Changes to a minibinder against a Spirochaetota AraC/XylS-type protein

The target is an HTH araC/xylS-type domain-containing protein from Spirochaetota.

Target sequence: MIVTSPIPYLCLVRLKKACSLLIQTSFPVTQISQLCGFNDSNFFCKLFRRKYSESPLRYRRKMVKQQSLKT

Starting minibinder: SRRAMVARVRAKKRELLRELGGAGTIAAIRRVDNKAIAEFEAFLEEVKDDADLVDFVEMQLDDLRYRARQLIEKIRREQAQ

All structures and binding outcomes here are computed predictions, not measurements.

1. D55V and Y66V alter the binder's third helix, where Asp55 rests on target Cys45 and forms a salt bridge with Arg49, and Tyr66 covers the target loop of Ser26, Phe27 and Pro28. As a result, predicted affinity falls sharply, and the starting sequence remains the working design. The variant has no reliable placement. Valine lacks both the charge and the ring, and suits helices poorly, so either change could be responsible.

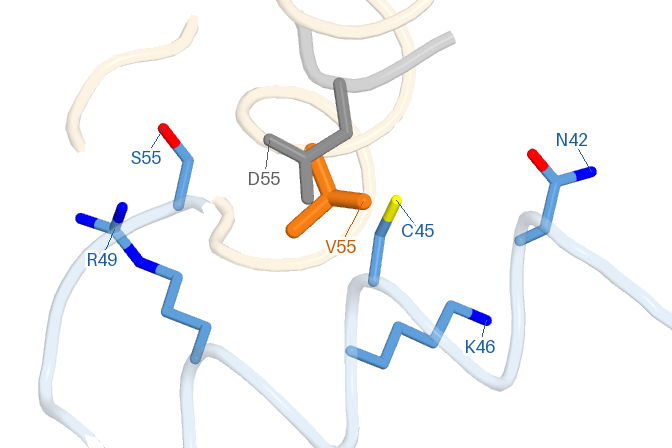
D55V with target Cys45 and Arg49; the old side chain is gray, the new one orange and target residues blue. Dashes in these pictures mark polar contacts in a single prediction; a bond that most other predictions lack is treated as absent in the text.

2. A51P and E58K change peripheral residues: Ala51 grazes target Arg49, and Glu58 brushes target Ser55, Leu57 and Arg61. The prediction places the pair far below the working design. No convincing complex forms. Proline may distort the helix, and lysine may be repelled by target Arg61.

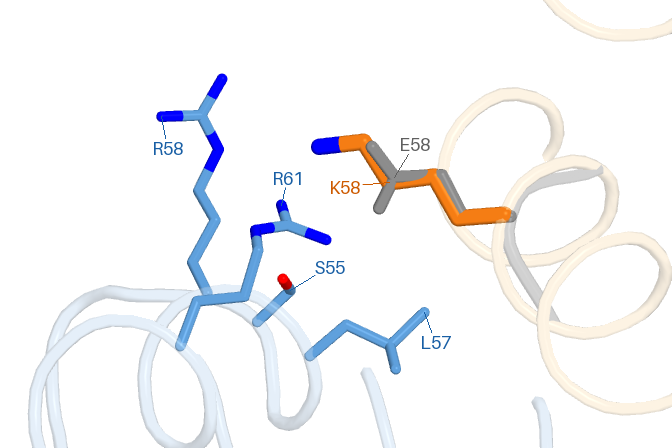
E58K overlaid on the earlier pose, near target Ser55, Leu57 and Arg61.

3. E58Y, D62T and Y66W replace that peripheral glutamate, the loop-covering tyrosine and Asp62, which sits against target Pro28 and Leu57 and hydrogen-bonds to the Val29 backbone. Here's what they do: predicted affinity drops steeply. The binder's position becomes uncertain. Threonine may not reach the backbone, though either new ring could also fit badly.

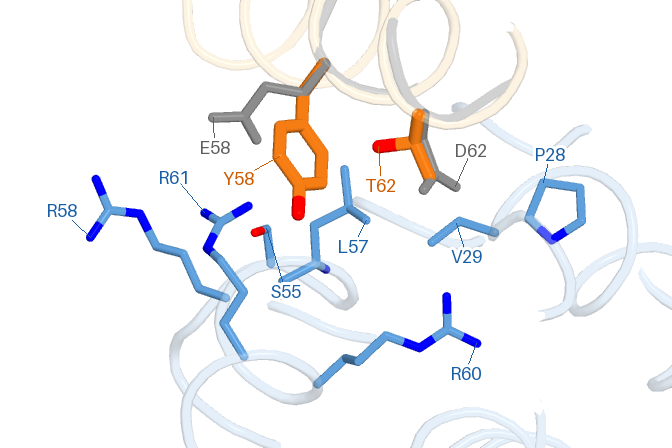
E58Y and D62T on the earlier pose, with target Val29, Leu57 and Arg61.

4. M59F and D62N alter the backbone-bonding aspartate and Met59, which nestles among target Val29, Thr30, Ser41, Asn42 and Cys45. Expected affinity decreases greatly as a result. No clear binding mode emerges. A rigid ring may not fit where methionine bends, and asparagine is a weaker hydrogen-bond acceptor than aspartate.

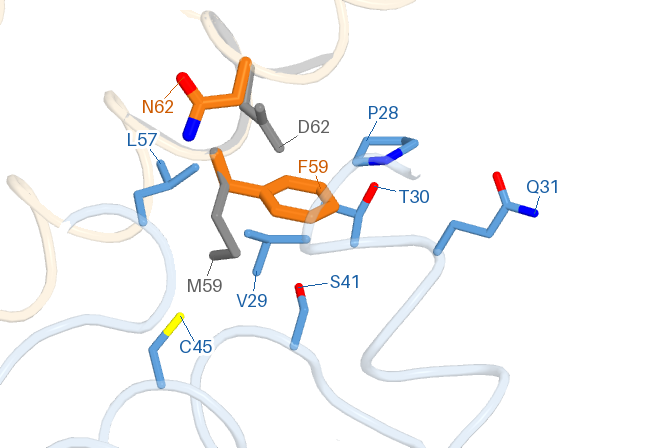
M59F and D62N on the earlier pose, with target Val29, Cys45 and Leu57.

5. F56Y and D63E replace Phe56, which skims target Asn42, and Asp63, which leans on and hydrogen-bonds to target Thr30. Modelling puts the variant about level with the working design, and it is not adopted. Tyr56 stays marginal, while Glu63 keeps the hydrogen bond and also reaches target Pro28. Either acid apparently serves here.

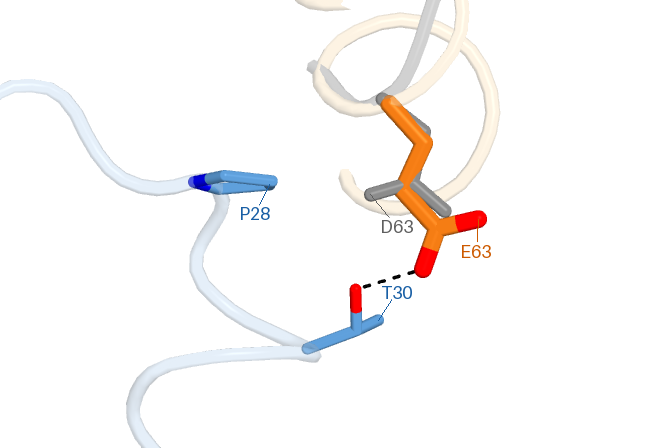
D63E beside target Pro28 and Thr30.

6. M59W and Y66R replace the methionine lying against target Val29 and Cys45, and the tyrosine on the target loop. Their effect is much weaker predicted binding. The binder finds no dependable position. Tryptophan may be too bulky, and arginine may cover the loop less well than a ring.

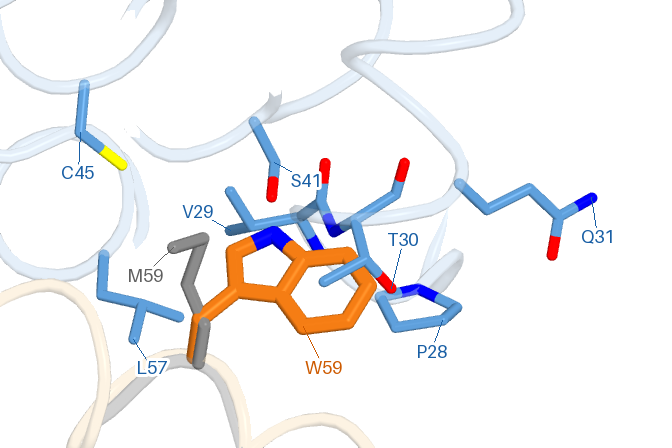
M59W on the earlier pose, among target Val29, Thr30, Ser41 and Cys45.

7. D55E and D62T change the aspartates that engage target Arg49 and the Val29 backbone, respectively. With these changes, computed affinity falls a long way. The modelled complex is unreliable. Since D55E preserves its charge, D62T is the likelier cause, though the pair cannot establish that.

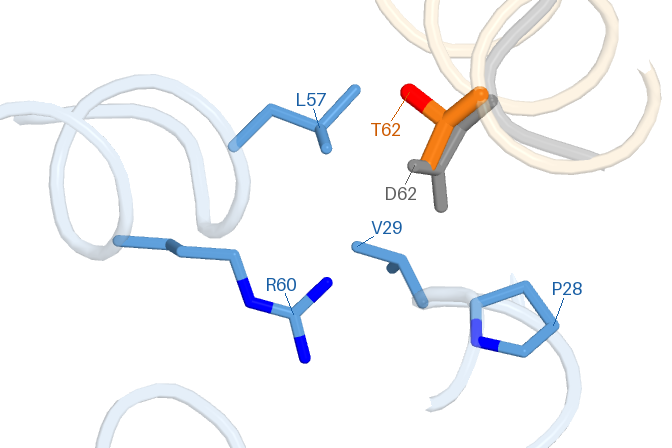
D62T on the earlier pose, with target Pro28, Val29 and Leu57.

8. D55E now comes with F56Q, changing the partner of target Arg49 and the ring that skims target Asn42. The prediction places them below the working design. Glu55 keeps the salt bridge and touches target Cys45 and Ser55, while Gln56 settles against target Asn42. These contacts don't explain the loss.

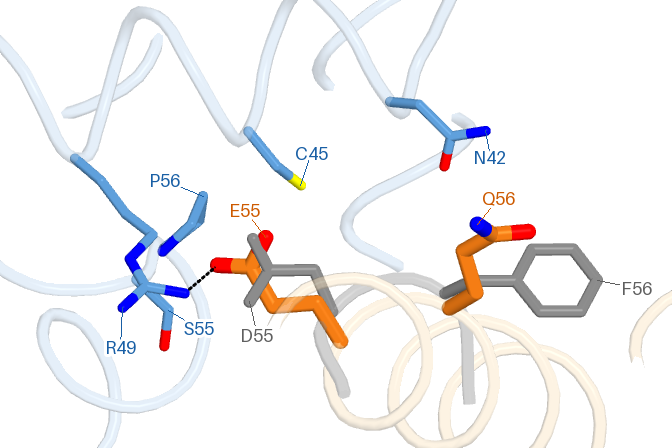
D55E and F56Q with target Asn42, Cys45, Arg49 and Ser55.

9. D63S and Y66H shrink the acid bonded to target Thr30 and the ring spanning target Ser26 to Pro28. Here's what that does: it greatly lowers predicted affinity. Ser63 loses the hydrogen bond and scarcely reaches the target, and His66 retains only target Pro28. Both side chains seem too small to hold this patch.

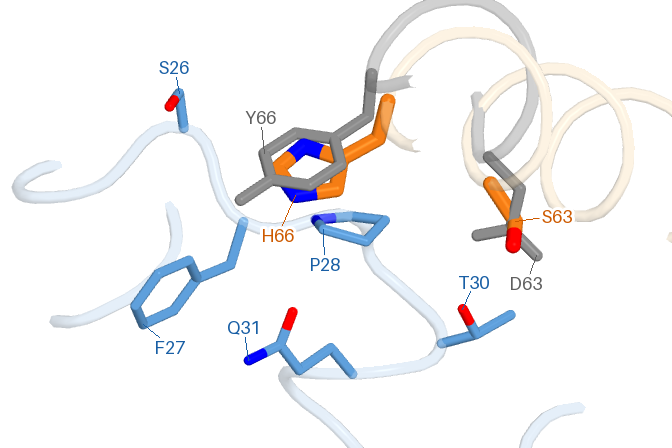
Y66H and D63S with target Ser26, Phe27, Pro28 and Thr30.

10. A51G and M59F replace the alanine near target Arg49 and the methionine between target Val29 and Cys45. As a result, modelled affinity drops heavily. There is no trustworthy placement. A second loss involving Phe59 suggests a poor fit for the ring, although glycine could also loosen the helix.

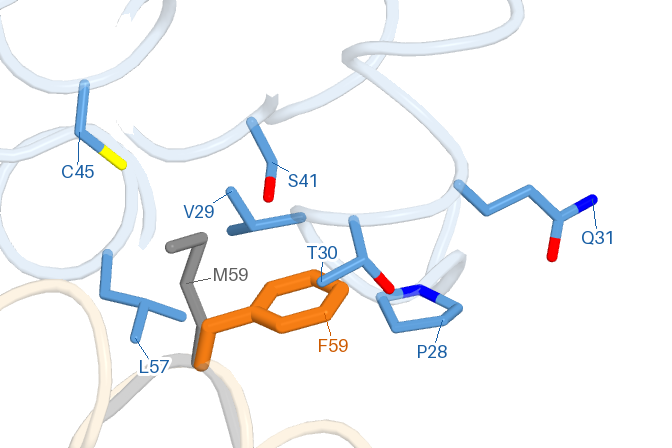
M59F on the earlier pose, among target Val29, Thr30, Ser41 and Cys45.

11. F56Q, D62K and D63S remove the ring near target Asn42 and the acids bonded to target Val29 and Thr30. The calculation ranks this variant far beneath the working design. Its binding mode is unresolved. Probably both hydrogen bonds go, as lysine's side chain cannot accept one and serine is short.

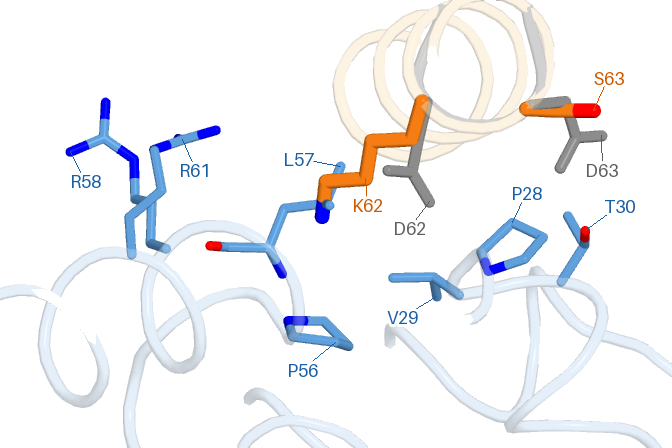
D62K and D63S on the earlier pose, with target Pro28, Val29 and Thr30.

12. A51D, M59D and R69N change the alanine beside target Arg49, the central methionine and Arg69, which hydrogen-bonds to the backbone of target Ser26. Together they cut predicted affinity severely. No credible complex appears. Burying a charge in methionine's partly nonpolar site is a plausible cause, though not an isolated one.

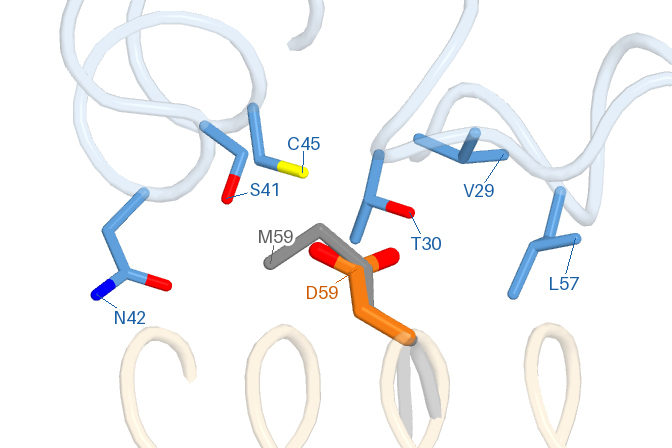
M59D on the earlier pose, among target Val29, Ser41 and Cys45.

13. I26V, in the binder's second helix, and Q60R, in its third, replace residues with no consistent target contact. As a result, predicted affinity increases, and this becomes the working design. Binder Arg60 brushes target Ser41 and Asn42, while Val26 makes no lasting contact. So light a touch hardly explains the gain, and either change might act through the binder's own fold.

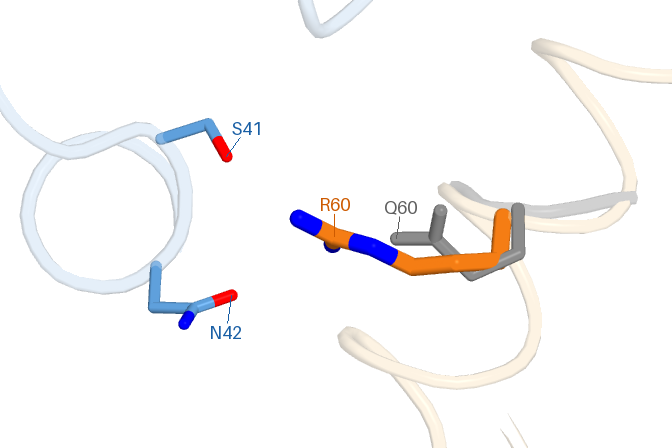
Q60R near target Ser41 and Asn42.

14. M59N and D63E change the central methionine and the partner of target Thr30. Modelling places them below the new working design. Glu63 keeps its hydrogen bond, but Asn59 holds only target Val29. Since D63E was tolerated in variant 5, the lost methionine packing is the likelier cost.

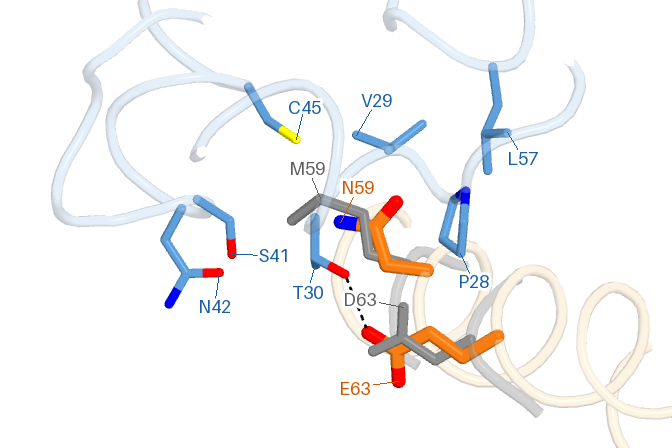
M59N and D63E with target Val29, Thr30, Ser41 and Cys45.

15. D55N, F56M and M59H replace the acid paired with target Arg49, the ring near target Asn42 and the central methionine. Here's what they do: expected affinity falls drastically. The binder cannot be placed reliably. Losing the salt bridge and putting a polar ring at position 59 could both contribute.

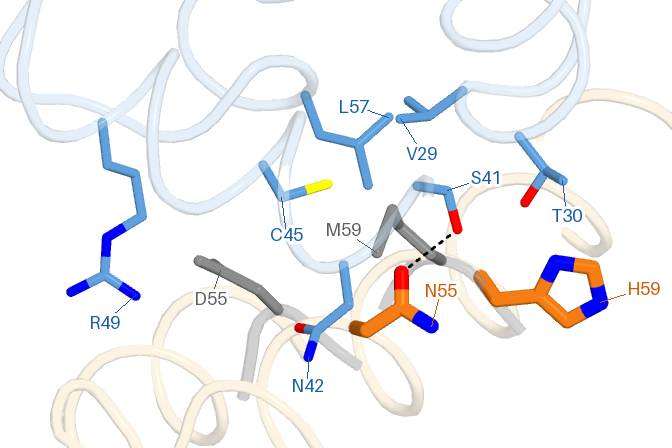
M59H and D55N on the earlier pose, with target Val29, Cys45 and Arg49.

16. A51Q, R67K and E73K all lie in the third helix, where Ala51 grazes target Arg49 and the other two make no persistent contact. Computed affinity rises as a result, and all three join the working design. Gln51 now lies against target Arg49, while neither lysine engages the target consistently. Glutamine's reach may explain the gain, but indirect help from the lysines remains possible.

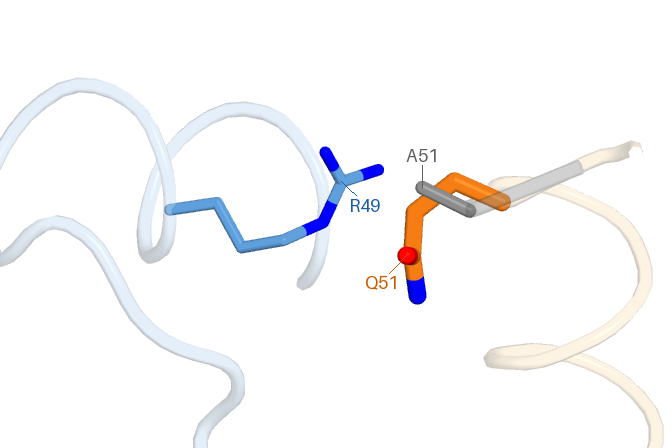
A51Q beside target Arg49.

17. D52W, D55N and E58K remove three acids: Asp52 lies against target Lys46 in a salt bridge, Asp55 pairs with target Arg49, and Glu58 skims target Leu57. The prediction puts the variant far below the working design. No definite arrangement emerges. The binder has probably lost its charge match to this basic surface.

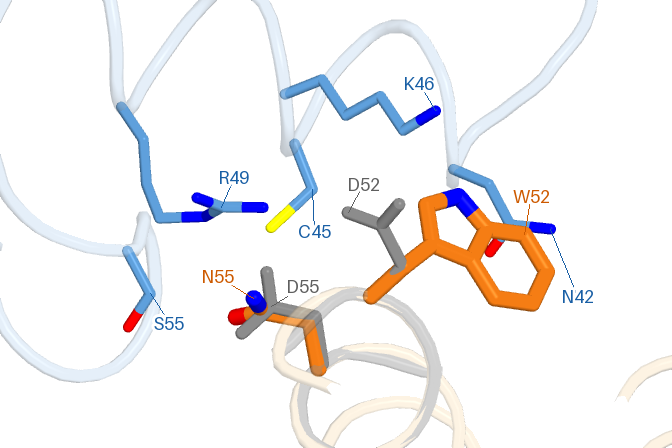
D52W and D55N on the earlier pose, with target Cys45, Lys46 and Arg49.

18. Q51D, M59N and D62E change the glutamine on target Arg49, the central methionine and the acid bonded to target Val29. They leave predicted affinity about unchanged, and the working design stands. Asn59 again touches only target Val29, but Asp51 gains a salt bridge to target Arg49, and Glu62 keeps the aspartate's contacts while adding a salt bridge to target Arg60. The new ion pairs may offset the lost packing.

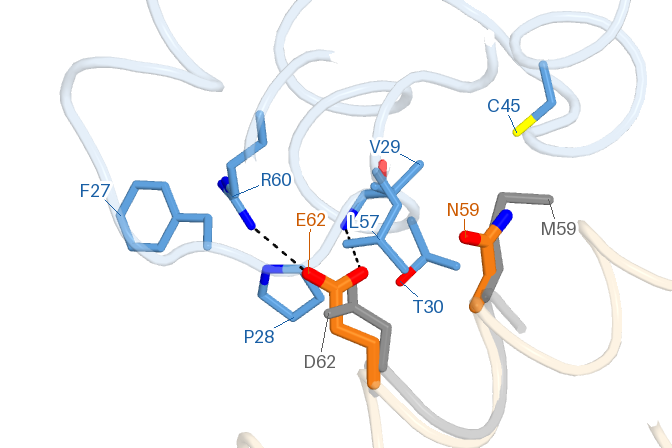
D62E and M59N with target Pro28, Val29, Leu57 and Arg60.

19. D55E, M59E and D63Q alter the partner of target Arg49, the central methionine and the partner of target Thr30. As a result, predicted affinity decreases sharply. The binding geometry is uncertain. A buried charge at position 59 is again suspect, though the other variants containing D55E also lost ground.

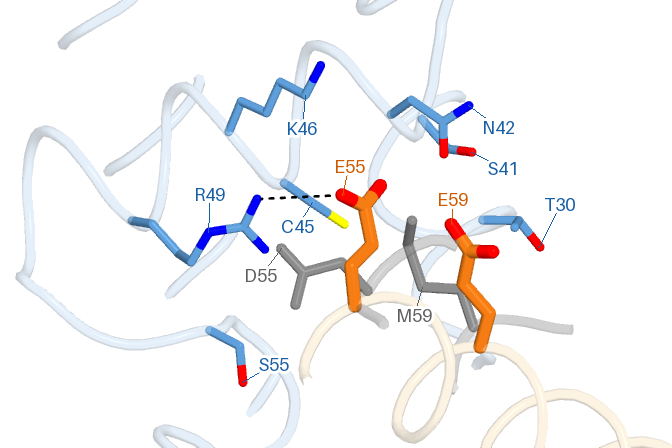
M59E and D55E on the earlier pose, with target Ser41, Cys45 and Arg49.

The best design overall is variant 16, carrying I26V, A51Q, Q60R, R67K and E73K. It is predicted to bind far better than the start, and its interface is modelled with confidence.

Final sequence: SRRAMVARVRAKKRELLRELGGAGTVAAIRRVDNKAIAEFEAFLEEVKDDQDLVDFVEMRLDDLRYKARQLIKKIRREQAQ

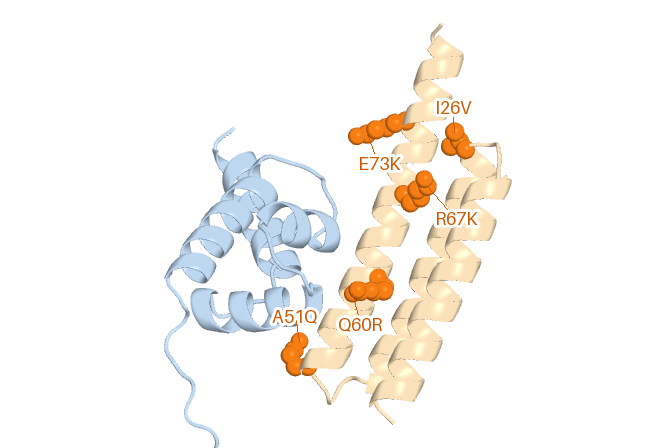
The final complex, with the target pale blue, the binder pale orange and side chains that differ from the start as orange spheres.

The predictions favor a helix that presents acids around a flexible nonpolar residue, although changes always came in groups, so individual roles are inferred. Binder Asp52 and Asp55 pair with target Lys46 and Arg49. Acids at binder positions 62 and 63 hydrogen-bond to the target's Val29 backbone and to Thr30, and glutamate appears acceptable at either. Binder Met59 fills the site between target Val29 and Cys45, and binder Tyr66 covers the target loop from Ser26 to Pro28.

Predicted gains come with that core intact and changes around it, including glutamine at position 51 and arginine at 60. The predictions argue against rings or acids at 59, replacing Asp55 or Tyr66, removing the charge at 62 or 63, and putting lysine at 58 opposite the target's basic surface. Asparagine at 59 breaks even only alongside new salt bridges, so methionine remains the favored choice.